Client: The target is an HK97 gp10 family phage protein from Rhodovulum. Its site combines an exposed strand with neighbouring hydrophobic helix faces.

Target sequence: MKVELRRFEALQDMLRDLLADGEDALRETARELAEDTAEIARREMKAAAGSAPAGSYPHQQSGRLAESVTATHEPRQSRVGSDEIHGYHLEFGTESMEARPWLVPSFEEATAKAEQTLAAKLQEKIG

Starting minibinder: SKEIIEAIEEAIEKLEKQIEESGEKVPPFPRYTKKNIIEIPTGKNVVRQFVIDVLKELLKKLKSQ

Folding the sequences together gives this model.
């Protein structure tokens, strides 16, 4: 009876630690995910060819959109993207322009690394 | 054992109550906004929901034994 009660108390303590440490790990992973997304988007848009097929990253002659991509970090969220309206039109296309997404595919590439990083950090804290 | 199942259920209820009492309705997953931004939530409710999900999977295993 008392041994089982002590195991329940240990479970509760472990859950409290996981919540506290998990929030820190999540914040760090979200920071890395947003920064990696911005870096991939900038890199791919600067490298893109103007003759690439629709659905490929948009070509950047001036680099304005690529340089406008920013990552910001707040206590409850990280954010990544661009305020440039051209980015929205490129991402989704228009009636006269086929889409050339740049934000979502960059985020998808970054997530594989971020998922591994988060899992490793949580395993370290449980461990 | 029945005592471990009850402790896990109590922990889930506490976490759900904490989410409800926070008054925040922040999605627990990344999302694209209309302003060409991806938001990646990191608040305590995201962690609480993750722990709830893990505990619910553990309950399924314990109750299927």
């Amino acid at each position: 009876m008392k041994v089982e009660l002590r195991r329940f108390e240990a479970l509760q303590d472990m859950l409290r630690d996981l919540l506290a440490d998990g929030e820190d790990a999540l914040r760090e992973t979200a920071r890395e995910l947003a920064e990696d997304t911005a870096e991939i988007a900038r890199r791919e848009m600067k490298a893109a060819a103007g003759s690439a097929p629709a659905g490929s990253y948009p070509h950047q002659q001036s680099g304005r959109l690529a340089e406008s991509v920013t990552a910001t970090h707040e206590p409850r969220q990280s954010r990544v993207g661009s305020d440039e309206i051209h980015g929205y039109h490129l991402e989704f296309g228009t009636e006269s322009m086929e889409a050339r997404p740049w934000l979502v595919p960059s985020f998808e590439e970054a997530t594989a690394k971020a998922e591994q990083t988060l899992a490793a950090k949580l395993q370290e804290k449980i461990g | 054992s029945k005592e471990i199942i009850e402790a896990i259920e109590e922990a889930i209820e506490k976490l759900e109550k904490q989410i409800e009492e926070s008054g925040e309705k922040v999605p627990p997953f990344p999302r694209y906004t209309k302003k060409n931004i991806i938001e990646i939530p990191t608040g305590k409710n995201v962690v609480r929901q993750f722990v709830i999900d893990v505990l619910k999977e553990l309950l399924k295993k314990l109750k299927s034994q």

Consultant: Every structure and binding effect here comes from computation, not experiment.

Client: Binder E3, in helix 1, sits near the like-charged target E4. Is the E3R variant predicted to bind worse?

Consultant: No, about equally. R3 finds no steady partner, so the repulsion probably matters little.

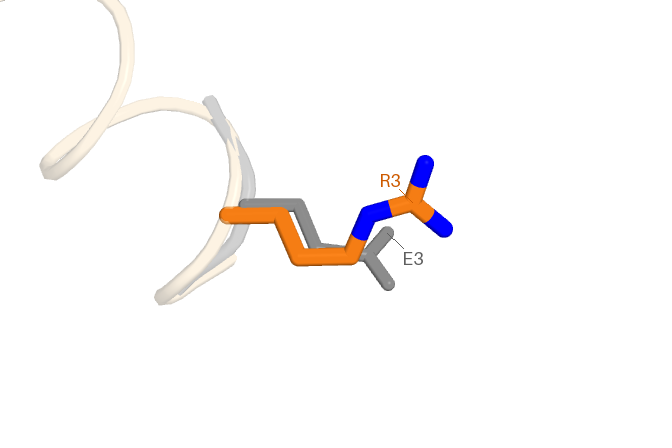
E3R, with the old binder overlaid on the new pose, old side chain gray and new orange; target residues, otherwise blue, are too distant to appear. Only one of the repeated predictions is pictured each time, with dashes for its possible hydrogen bonds; only those that persist from model to model count as bonds in the text.

Client: Binder A7, in helix 1, rests against target F8. How would binding shift with A7L?

Consultant: It would probably not shift. Leucine meets the same F8, while binder helix 2 loses contact with target L15 and L19.

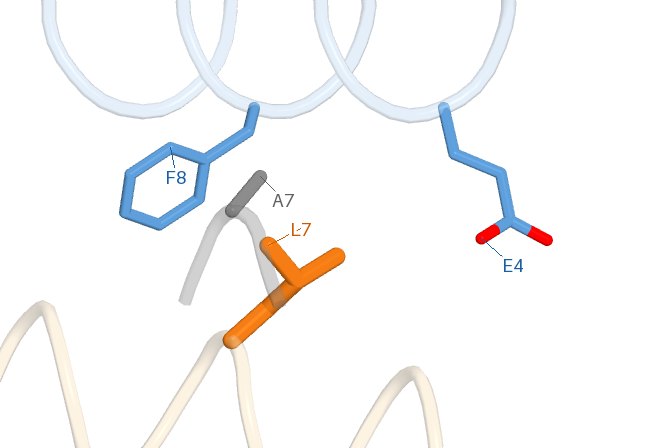
A7L beside target E4 and F8.

Client: Binder R48, in helix 2, grazes target L19. Is R48V a stronger binder in the predictions?

Consultant: No, it binds about as well. Valine also only brushes L19, suggesting a peripheral position.

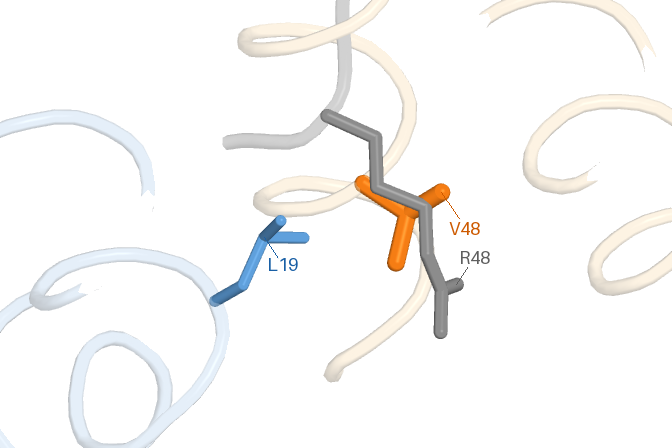
R48V beside target L19.

Client: Binder F50, in helix 2, has no steady target contact. For F50I, which way is binding expected to move?

Consultant: Neither way. Isoleucine finds no lasting partner either.

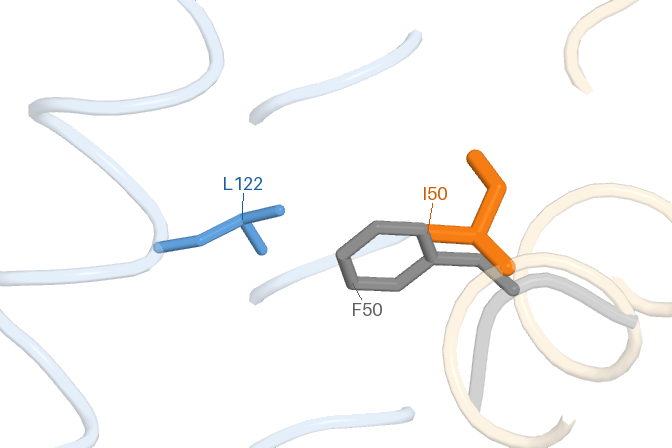
F50I with target L122.

Client: Binder loop residue T42 touches target L26, R27 and Q77 and hydrogen-bonds to the backbone of P75, R76 and Q77. Is T42V expected to bind worse?

Consultant: Yes, worse, and no reliable pose emerges. Valine lacks threonine's hydroxyl, whose hydrogen bonds may matter in this particular design. The start remains the working design.

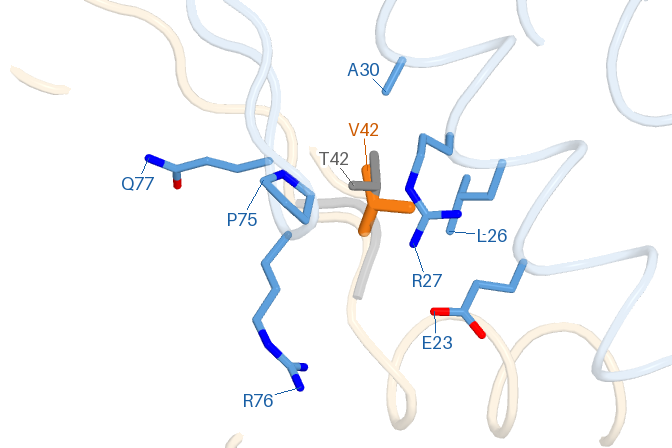
T42V with target L26, R27 and P75 through Q77.

Client: Binder I4, in helix 1, touches target F8. Binder strand residue I40 lies against target A30, L33, A34 and F107, pairing backbones with S78. How would binding shift with I4R and I40F together?

Consultant: It would probably strengthen, and this becomes the working design. R4 has no steady contact. F40 keeps isoleucine's partners and adds packing against target S78 and V80, while binder F29 settles onto target L26, A30 and L33. The larger ring plausibly fills the hydrophobic pocket better, though this design cannot separate the two swaps.

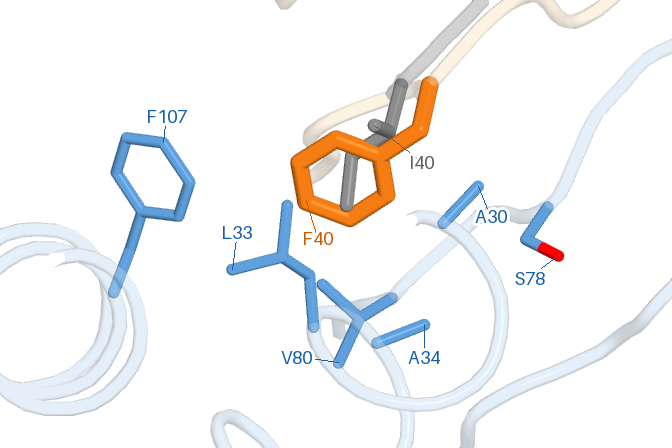
I40F among target A30, L33, A34, S78, V80 and F107.

Client: Binder K14, in helix 1, touches and hydrogen-bonds to target Q12. Is K14Q predicted to be a stronger binder?

Consultant: No, it binds about as well. Glutamine leans on target L15 instead, perhaps an even trade.

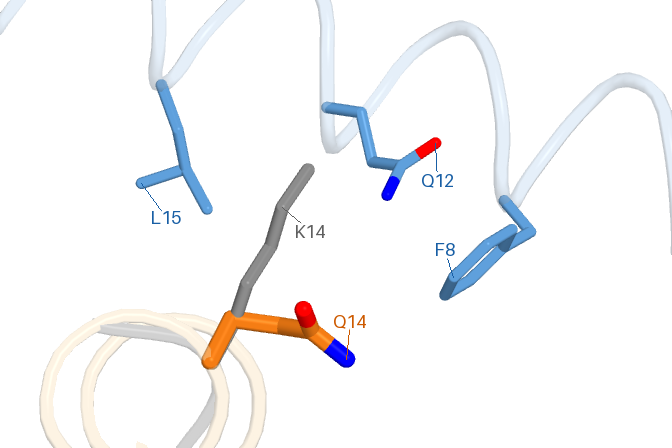
K14Q with target F8, Q12 and L15, the old binder overlaid on the new pose.

Client: Binder loop residue N36 pairs backbones with target S82, hydrogen-bonds to the E84 and Y88 backbone, and touches Y88. For N36E, what is the predicted direction?

Consultant: Downward: binding deteriorates. Glutamate keeps the pairing and touches target S82, Y88 and W102, but loses the other hydrogen bonds, probably because its side chain cannot donate them as asparagine's can.

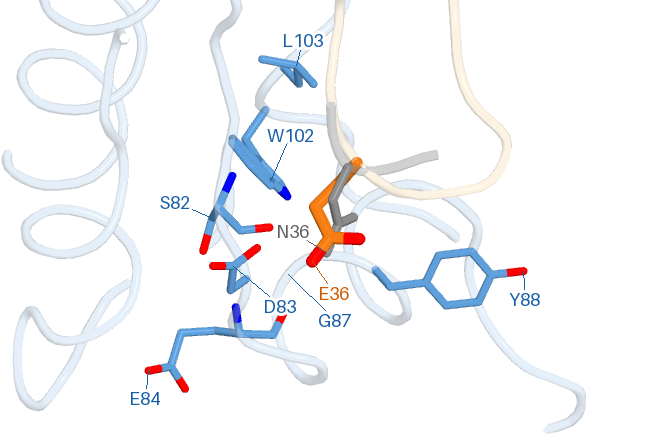
N36E with target S82, E84, Y88 and W102.

Client: Binder F40 sits among target A30, L33, A34, S78, V80 and F107. Is F40V expected to bind worse?

Consultant: Yes, far worse, with no dependable pose. Valine is probably too small to fill that pocket.

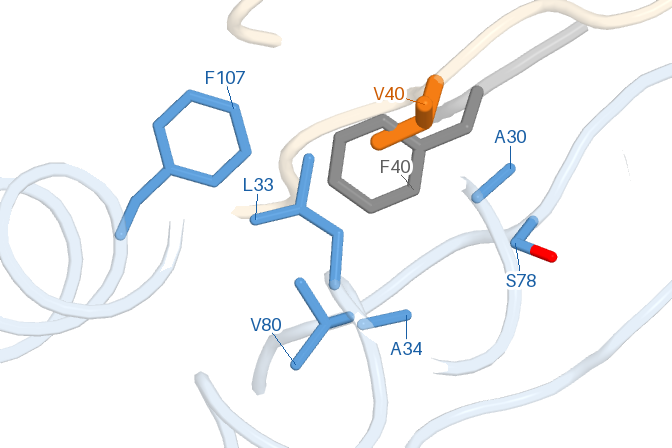
F40V among target A30, L33, A34, S78, V80 and F107.

Client: Binder R4 lacks a steady partner. How would binding shift with R4V?

Consultant: It would probably not shift. Valine makes no lasting contact either, so R4 stays.

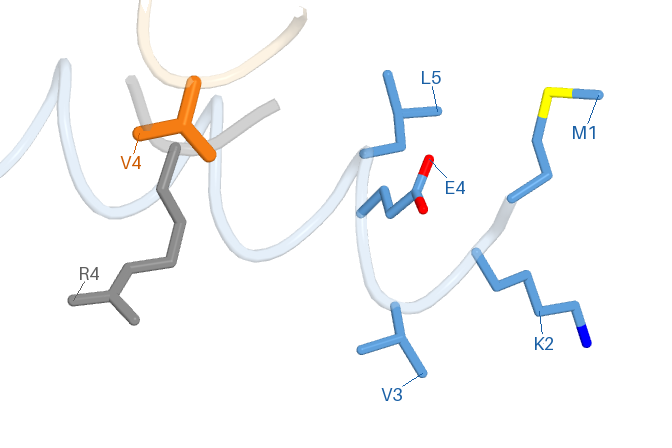
R4V near target M1 through L5.

Client: Binder loop residue F29 covers target L26, A30 and L33. Is F29S modelled as a stronger binder?

Consultant: No, a far weaker one, and its placement is uncertain. Small, polar serine presumably cannot replace the ring on this hydrophobic helix face.

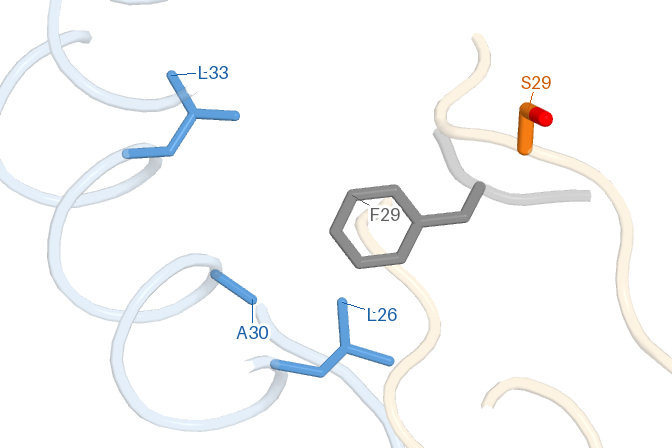
F29S beside target L26, A30 and L33.

Client: With R4 and F40 in place, binder T42 touches target L26 and R27 and still bonds to the backbone of P75 through Q77. For T42V here, which way does predicted binding move?

Consultant: Essentially neither way. Valine keeps the L26 and R27 contacts and backbone pairing with target R76, and also rests against R76. The hydroxyl seems dispensable here, perhaps because nearby packing is firmer. T42 stays.

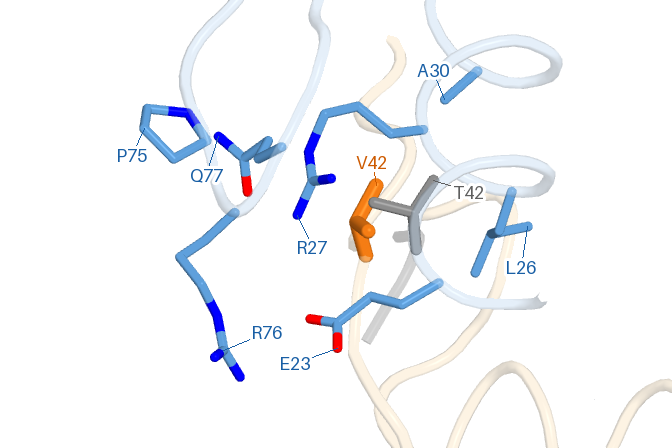
T42V with target L26, R27 and P75 through Q77.

Client: Binder loop residue G43 grazes target R76. Is G43A predicted to bind worse?

Consultant: No, better, and it joins the working design. Alanine still only brushes R76. Binder K14 gains contact with target L15, but binder E24 loses its salt bridge to R76, and binder T42 its bonds to target P75 and Q77. These contacts don't explain the gain; alanine may stiffen the loop.

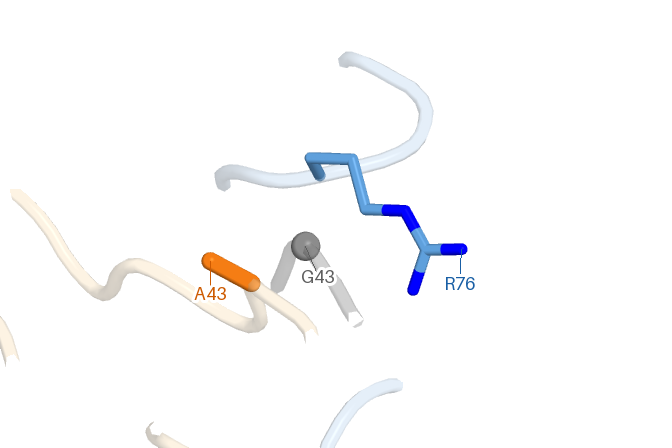
G43A beside target R76.

Client: Binder T42 now touches target L26 and R27 and bonds to the R76 backbone. How would binding shift with T42Q?

Consultant: It would likely weaken greatly. Glutamine keeps the backbone pairing, touches target R27, A30, R76 and Q77, and bonds to S78, but loses L26 and the side-chain bond to R76. Despite the new contacts, a long side chain may fit poorly where a short, branched one sits.

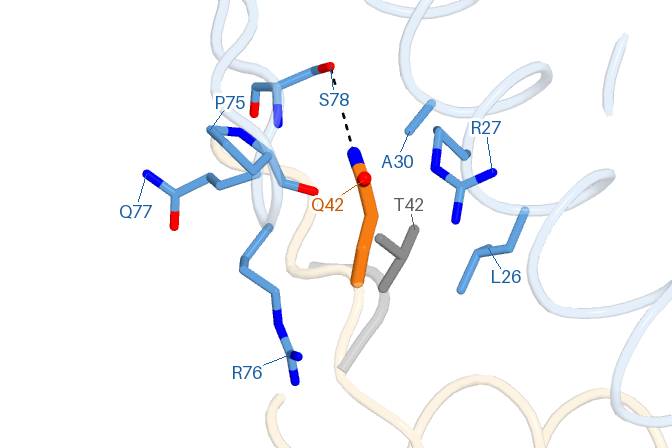
T42Q with target L26, R27, A30 and P75 through S78.

Client: Binder V46, in helix 2, rests on target L26. Is V46N predicted to be a stronger binder?

Consultant: Yes, stronger, so the working design takes it. Asparagine only skims L26, while binder V47 gains contact with target L19. The helix may seat better, though the contacts offer no clear explanation.

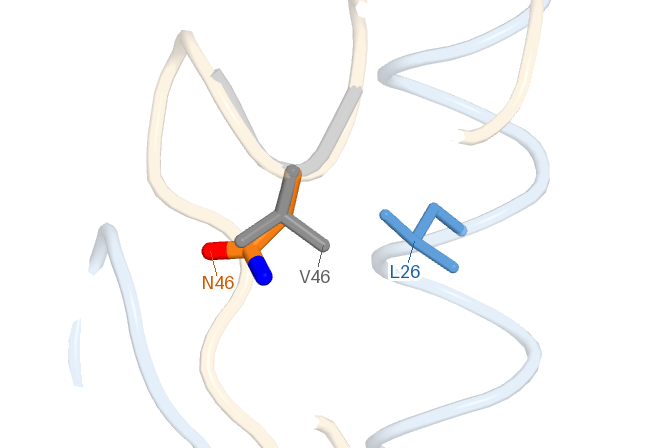
V46N beside target L26.

Client: Binder strand residue P41 lightly touches target R76 and Q77. For P41Q, what direction is expected?

Consultant: Downward: binding deteriorates. Glutamine lies against Q77, but binder R31 loses its hydrogen bond to that residue. That loss, or the loss of proline's rigidity, may be responsible.

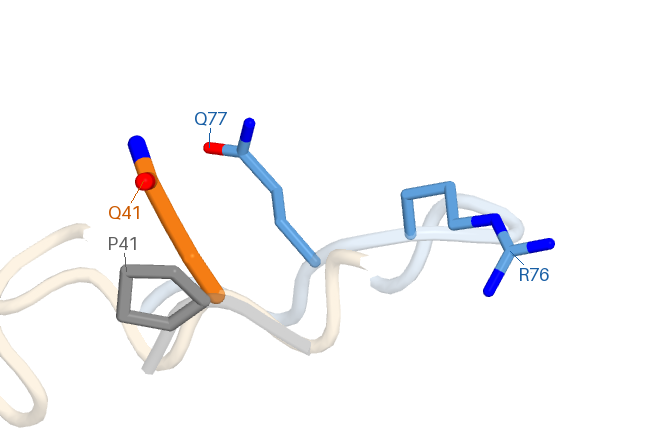
P41Q beside target R76 and Q77.

Client: Binder loop residue K35 grazes target Y88. Is K35R predicted to bind worse?

Consultant: No, about equally. Arginine keeps the charge and only brushes target S82 and Y88.

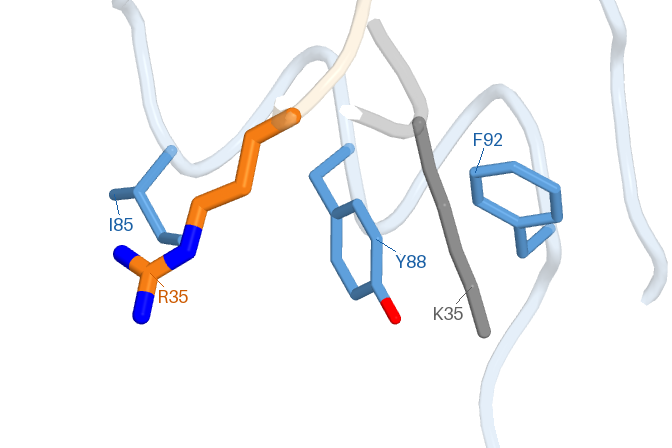
K35R with target I85, Y88 and F92.

Client: Binder R4 now hydrogen-bonds to the backbone of target G127. How would binding shift with R4H?

Consultant: It would probably not shift. Histidine has no steady contact, suggesting that bond contributes little.

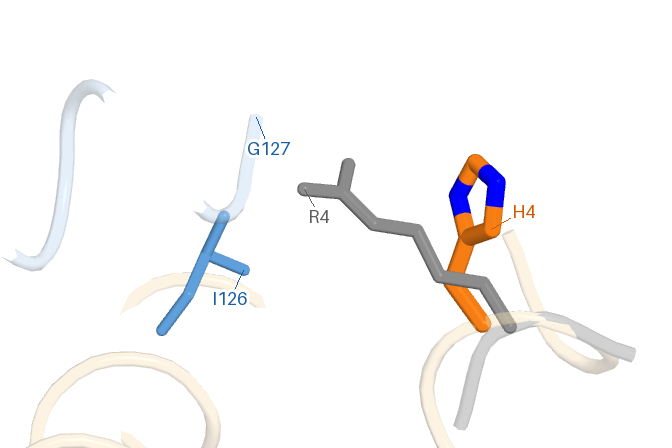
R4H near target I126 and G127.

Client: Which design is best overall?

Consultant: The one carrying I4R, I40F, G43A and V46N. It is predicted to bind far better than the start, with a confidently modelled interface.

Its sequence: SKERIEAIEEAIEKLEKQIEESGEKVPPFPRYTKKNIIEFPTAKNNVRQFVIDVLKELLKKLKSQ

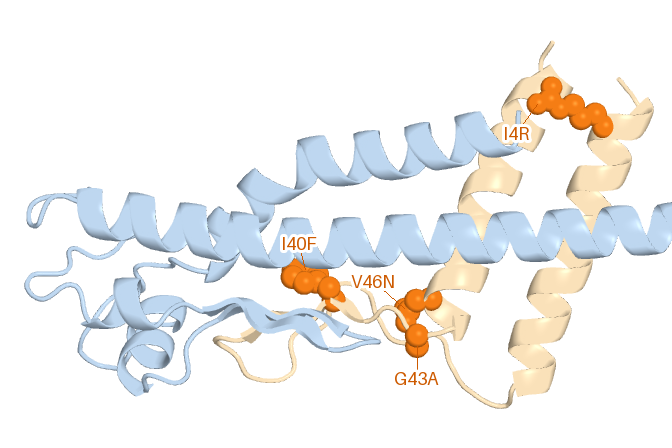
The final complex, target pale blue and binder pale orange, with side chains that differ from the start as orange spheres.

Client: What does this target want from a binder?

Consultant: The predictions favor a binder that pairs with the target's exposed strand, joining the backbones of binder N36, I38, F40 and T42 to target S82, V80, S78 and R76. Alongside, they favor large hydrophobic rings: binder F40 in the pocket between strand and helices, and F29 over target L26, A30 and L33. Binder helix 2 adds hydrophobic cover, with V47 and V51 on target L19, and F50 and V54 on target L122.

On the binder, they also favor asparagine at 36, proline at 41, a short, branched residue at 42 (threonine is safest), alanine at 43 and asparagine at 46. Positions 3, 4, 7, 14, 35, 48 and 50 tolerate the swaps tried. The predictions argue against small side chains at 29 or 40, glutamate at 36, and glutamine at 41 or 42.